Design review of a nanobody against a Spirochaetia DUF721 protein

The target was a DUF721 domain-containing protein from Spirochaetia. Its site comprised helical segments, a short strand and neighbouring loops, with a mix of hydrophobic and charged side chains.

Target sequence: MKDKKPRLCKEGEPLEGRKVLDFVLRSLDIRTDNPKAAIGFEWQKIIGNRLYPHVKIVEIKGTTLVLRADHPSWAQIALMQQKKILALITKKYPSLGIKSIQMLSS

Starting nanobody (VHH, 118 residues): EVQLQESGGGLVQAGGSLRLSCAASGSDISSDAIGWYRQAPGKQREVVAVILSSGRAAYVDSVKGRFTISRDNAKNTVYLQMNSLKPEDTAVYYCNVITFFVSPDSEWGKGTLVTVSS

Numbering runs sequentially along each chain, not by an antibody scheme, and all mutations were in the binder. All structures and binding effects here are computed estimates that would need confirming by experiment. Each variant was made from the best design so far, the incumbent, and compared with it.

1. The verdict on S53D was reduced predicted binding. The mutation put a negative charge in place of a small hydroxyl in CDR2. Neither the starting design nor the variant could be placed reliably on the target, so no contacts explained the loss.

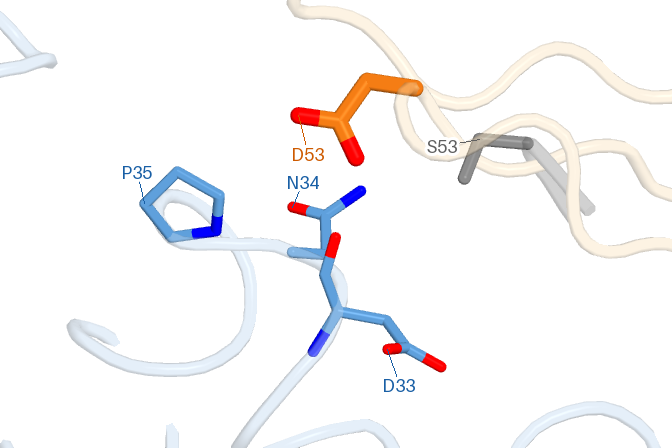
S53D, with the old side chain in gray, the new one in orange, and target Asp33, Asn34 and Pro35 in blue. Dashes in these pictures mark polar contacts in a single prediction; only those that persist from model to model count as bonds in the text.

2. F100N was modelled as probably a worse binder than the starting design. It exchanged an aromatic ring in CDR3 for a small polar amide. Losing hydrophobic surface may have mattered, but the binding mode was uncertain both before and after.

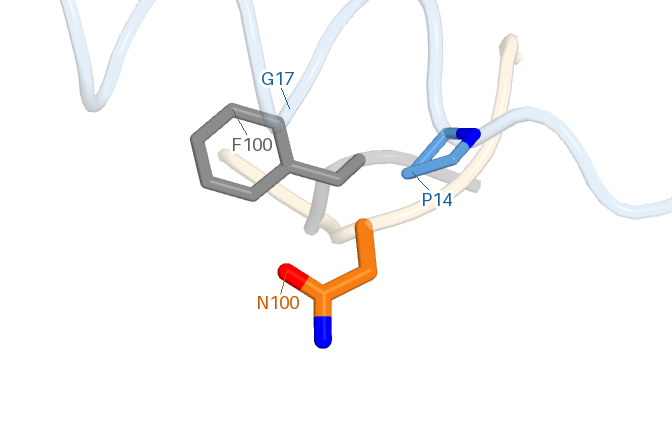
F100N, with the old binder laid onto the new pose, and target Pro14 and Gly17.

3. R56V rendered the binder less sticky toward the target in the prediction. A long, positively charged CDR2 side chain became short and nonpolar. Again there were no dependable contacts to interpret, and the starting design remained the incumbent.

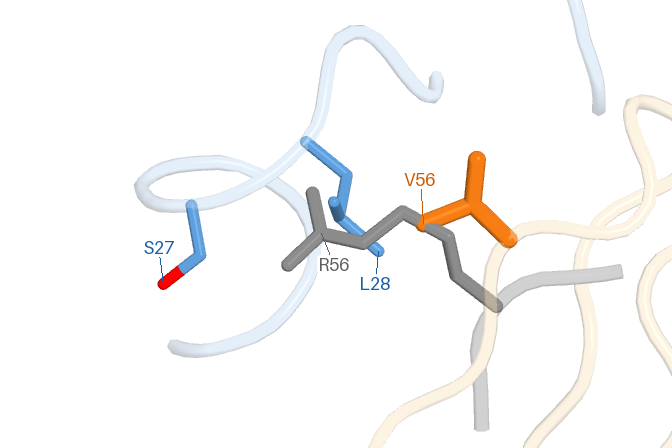
R56V, with target Ser27 and Leu28.

4. With A33L/V102I, predicted binding went up, and a well-defined complex appeared for the first time. In CDR1, Leu33 rested against target Asn34 and Ala37. In CDR3, Ile102 lay against target Lys56, Val58 and Arg68, and its backbone hydrogen-bonded to that of target Ile57, as neighbouring strands do. Both mutations enlarged a nonpolar side chain and plausibly improved the fit, but neither was tested alone. The pair was carried forward.

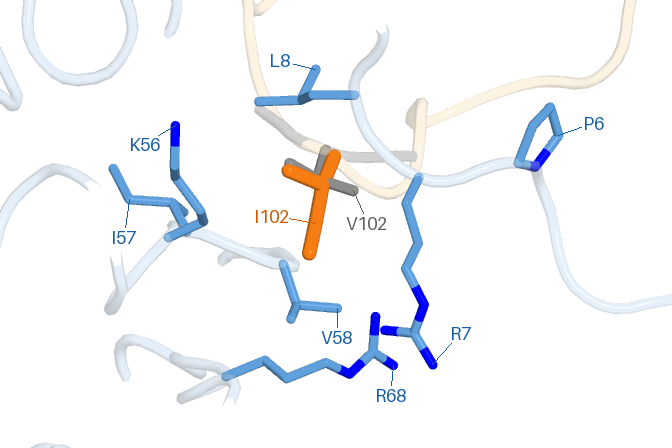
V102I, with target residues including Lys56, Ile57, Val58 and Arg68.

5. The I98L/T99N mutant was expected to bind far less avidly than the incumbent. In CDR3, Ile98 had contacted target Leu21, and Thr99 had contacted target Lys36. The variant had no reliable placement and was dropped. Removing two adjacent β-branched residues may have altered the loop's shape, though their effects could not be separated.

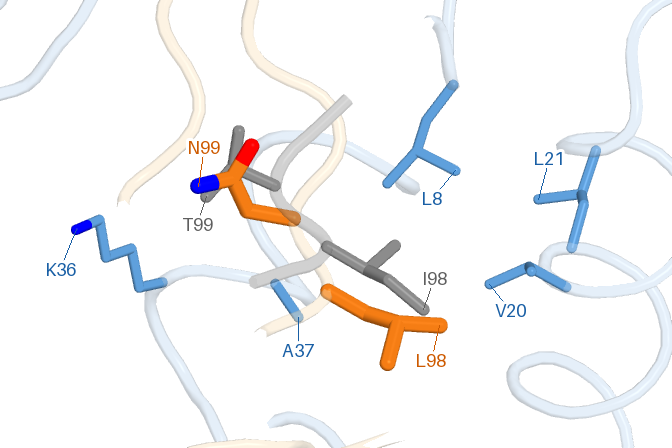
I98L/T99N, with target Leu8, Val20, Leu21, Lys36 and Ala37.

6. The short version for S103V was much worse predicted binding. Ser103 in CDR3 had sat against target Val58, and with valine the complex became uncertain. A hydrophobic neighbour was evidently not enough to favor valine, perhaps because its branched side chain did not fit this part of the loop.

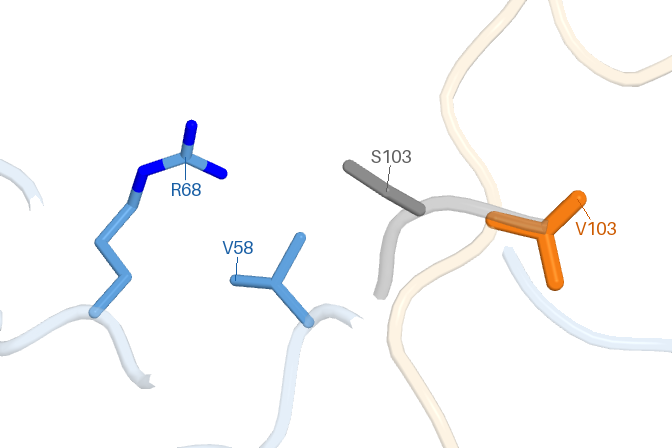
S103V, with target Val58 and Arg68.

7. The verdict on L52T was improved predicted binding, and it became the incumbent. Leu52 in CDR2 had leaned on target Val24, whereas Thr52 met target Leu28 and Asp33 and hydrogen-bonded to the latter. The binder shifted, so that its Ser54 also bonded to target Asp33, its Leu33 reached target Ile30 and its Ala58 reached target Leu28. Binder Val47 and Val60 lost contact with target Gly17 and Glu16 respectively, and binder Asp61 moved away from the like charge of that glutamate. Both the new hydrogen bonds and the relief of repulsion may have helped.

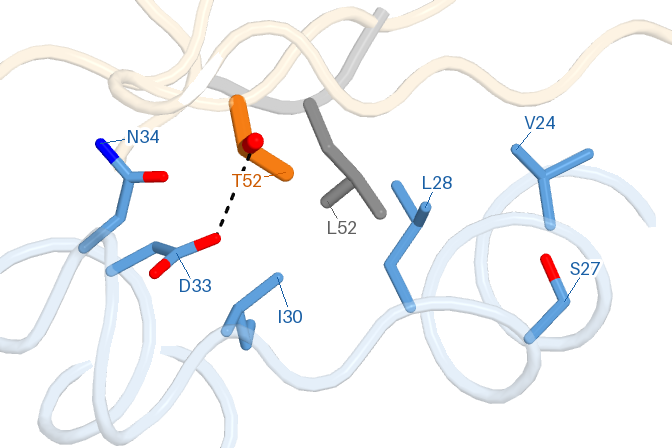
L52T, with target Val24, Ser27, Leu28, Ile30, Asp33 and Asn34.

8. S53Y was modelled as probably a far worse binder. Ser53 had hydrogen-bonded to the backbone of target Asp33, while its own backbone bonded to target Asn34. Tyrosine only grazed those residues, suggesting that its ring was too bulky for the close approach these bonds needed.

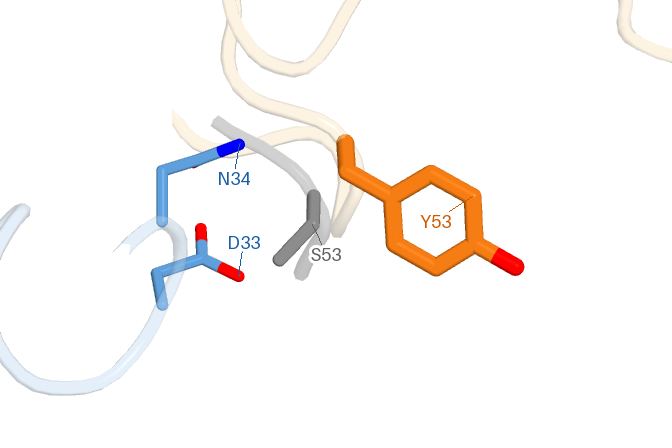
S53Y, with target Asp33 and Asn34.

9. L33R/R56F was predicted to make the binder far less sticky. Leu33 had nestled among target Ile30, Asn34 and Ala37, while Arg56 had formed a salt bridge with target Asp33 and a hydrogen bond to the backbone of target Asp29. The variant had no clear binding mode. Adding charge at a packed position, removing the salt bridge, or both could have been responsible.

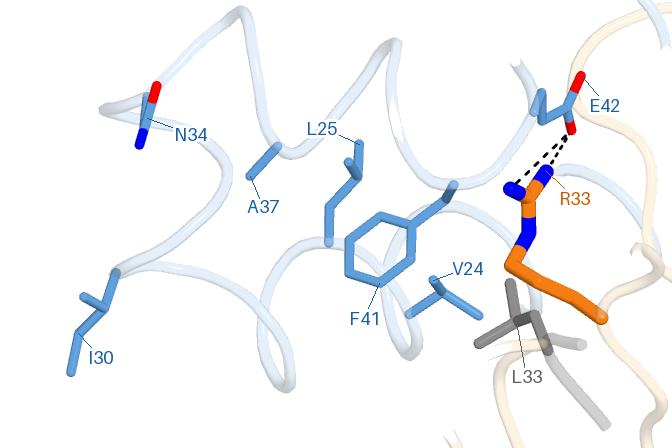
L33R, with target residues including Ile30, Asn34, Ala37 and Phe41.

10. With P104Q, predicted binding stayed about where it was. Pro104 in CDR3 had only brushed target Val58, and glutamine made no consistent contact. The pose shifted and binder Ser103 gained a hydrogen bond to the backbone of target Val58, with no clear net benefit. The incumbent kept its proline.

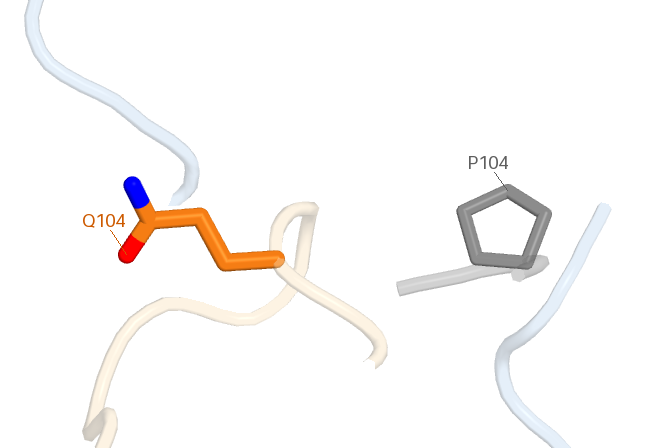
P104Q, with the old binder laid onto the new pose and no target residue near enough to be drawn.

11. The L33K mutant was expected to bind far less avidly than the incumbent. Leucine's packing against target Ile30, Asn34 and Ala37 gave way to an ill-defined complex. Binder Arg56 was intact this time, so a long, charged side chain at position 33 was enough to cause a large predicted loss.

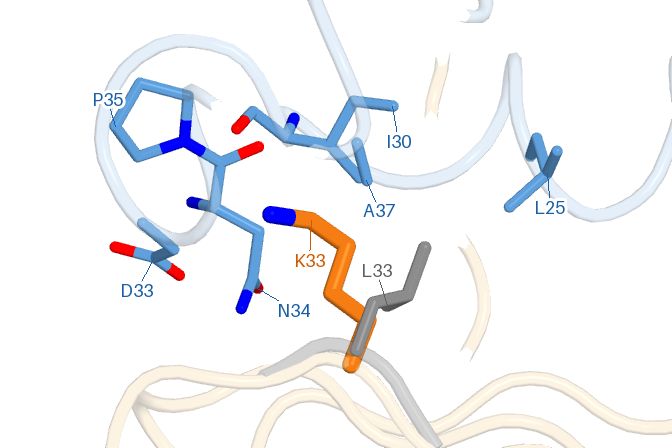
L33K, laid onto the earlier design's pose, with target residues including Leu25, Ile30, Asn34 and Ala37.

12. In short, the prediction for I98T was much worse binding. Ile98 made only a glancing contact with target Ala37 in this incumbent, yet threonine left no convincing complex. The contacts did not explain so large an effect, although the isoleucine may have supported the conformation of CDR3.

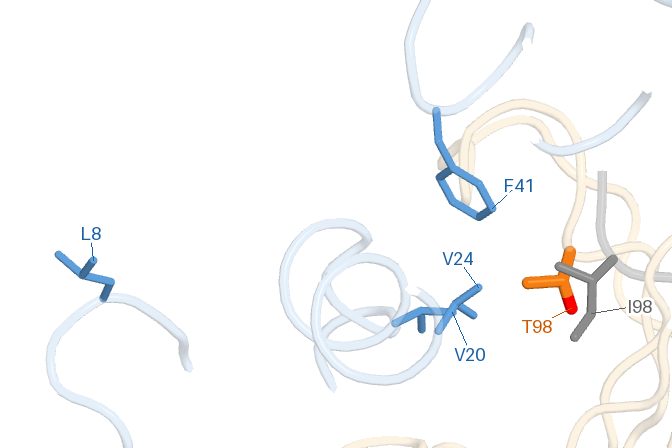
I98T, with target Leu8, Val20, Val24 and Phe41.

13. The verdict on F101S was greatly reduced predicted binding. Phe101 in CDR3 had bridged target Lys36, Ile39 and Gly40 on a helix and Ile57, Val58, Glu59 and Ile60 on the strand. Serine merely skimmed target Ile57 and Val58. As the pose shifted, binder Phe100 left target Phe41 for Lys36 and Ile57, binder Ile98 took up the Phe41 contact, and binder Ile102 lost its backbone hydrogen bond. The ring appeared to anchor the loop between helix and strand.

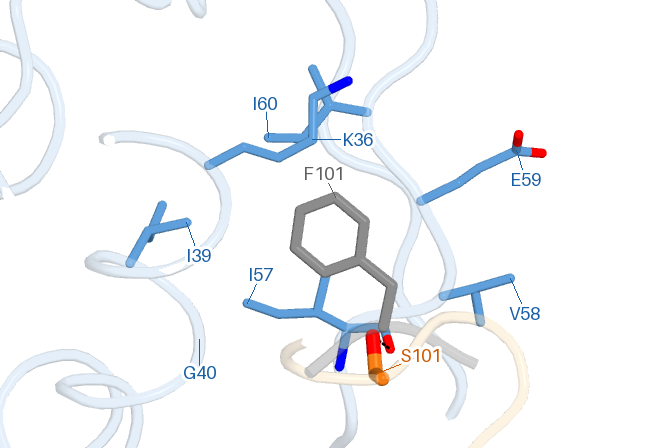
F101S, with target Lys36, Ile39, Gly40 and Ile57 through Ile60.

14. T52H was modelled as probably a much poorer binder. Thr52 had fitted against target Leu28 and hydrogen-bonded to target Asp33, but the histidine variant could not be placed with confidence. Since threonine also outperformed leucine, the position seemed to need small size along with a polar group.

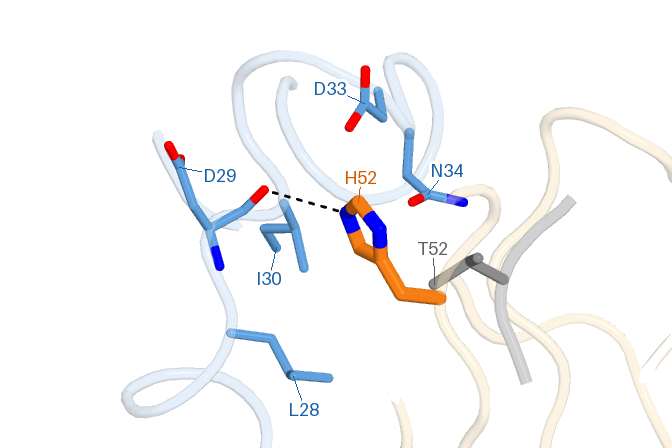
T52H, with target Leu28, Asp29, Ile30, Asp33 and Asn34.

15. L33H left the binder far less sticky in the prediction. No dependable arrangement replaced leucine's contacts with target Ile30, Asn34 and Ala37. Together with the lysine result, this suggested that the patch preferred an aliphatic side chain to a polar or charged one.

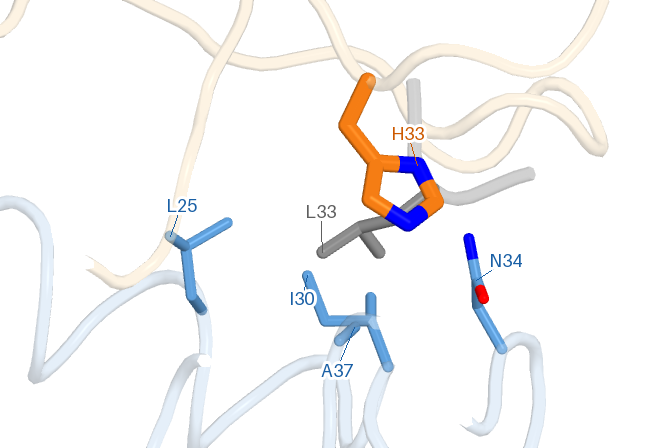
L33H, with target Leu25, Ile30, Asn34 and Ala37.

16. With T99S, predicted binding rose, and the variant became the incumbent. Thr99 had no persistent target contact by this stage, and serine only lightly touched target Leu8 and Cys9. The pose shifted, however, bringing binder Val50 onto target Leu25, binder Ile98 onto target Leu21 and binder Phe100 onto target Arg18. The gain was probably indirect, with the loss of a methyl group letting other residues settle against this helix.

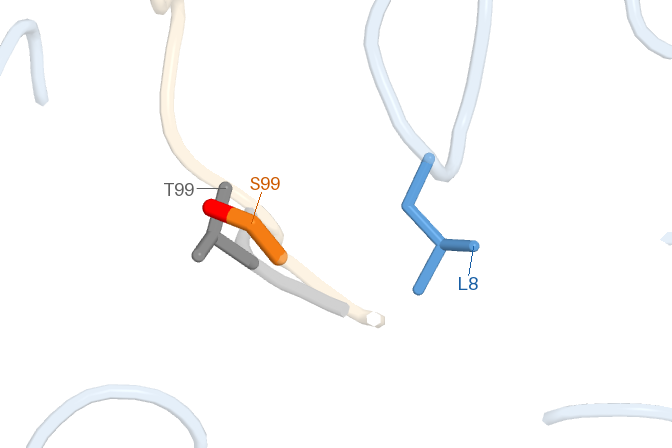
T99S, with target Leu8.

17. The R56S/I102P mutant was expected to bind far less avidly than the incumbent. Ser56 lost arginine's salt bridge and hydrogen bond, and scarcely reached target Leu28 and Asp33. Pro102 touched target Ile57 but gave up isoleucine's packing and backbone hydrogen bond, consistent with proline's lack of an amide hydrogen. Binder Phe100 traded target Arg18 for Ala37, and binder Phe101 lost target Lys36 and Val58. Either mutation could have driven the decline, and neither was kept.

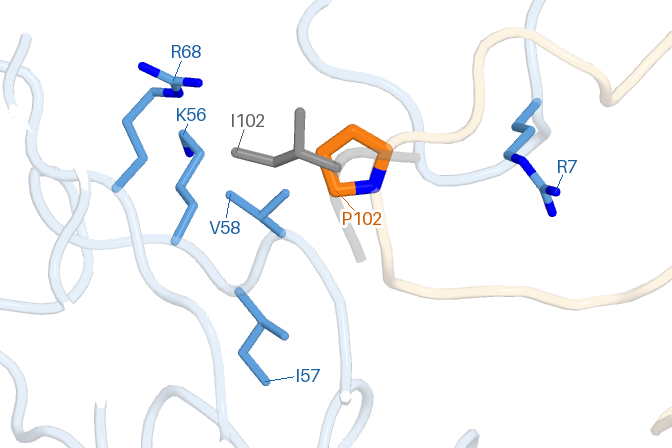
I102P, with target Arg7, Lys56, Ile57, Val58 and Arg68.

The best design overall was variant 16, carrying A33L/L52T/T99S/V102I. It was predicted to bind far better than the starting nanobody, with a confidently modelled interface.

Final sequence: EVQLQESGGGLVQAGGSLRLSCAASGSDISSDLIGWYRQAPGKQREVVAVITSSGRAAYVDSVKGRFTISRDNAKNTVYLQMNSLKPEDTAVYYCNVISFFISPDSEWGKGTLVTVSS

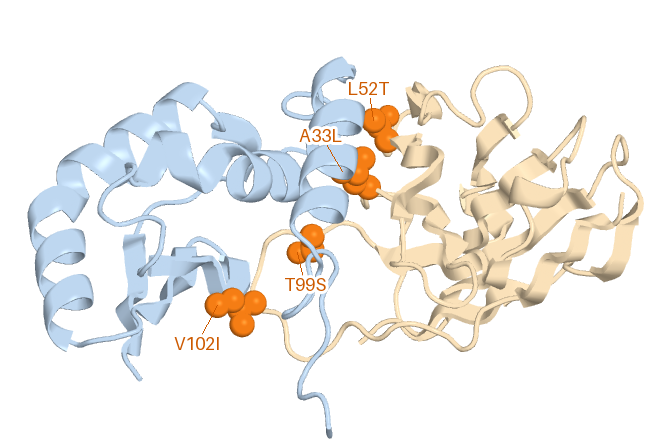
The whole final complex, with the target in pale blue, the binder in pale orange and the side chains that differ from the start as orange spheres.

Against this target, the predictions favored a CDR3 built around large hydrophobic side chains. Binder Phe101 spanned helix and strand, Phe100 lay against target Cys9, Arg18, Leu21, Leu25, Gly40 and Phe41, and Ile98 met target Leu21. Binder Ile102 combined aliphatic packing with a backbone bond to the target strand. Beside these residues, small serines were preferred at positions 99 and 103, while position 104 tolerated glutamine. In CDR1, leucine was the favored residue at position 33. Framework Tyr37, Gln44, Val47 and Trp108 added packing but were never varied.

Around target Asp33 and Asn34, the predictions favored a polar CDR2, with small hydroxyl side chains at binder positions 52, 53 and 54 and an arginine at 56 for the salt bridge. They disfavored bulk at 52 or 53, an acid at 53, valine at 103, polar or charged residues at 33, and small polar replacements at 98, 100 or 101. Every variant lacking Arg56 also fared worse, and proline at 102 looked risky, although it was tested only as part of a pair.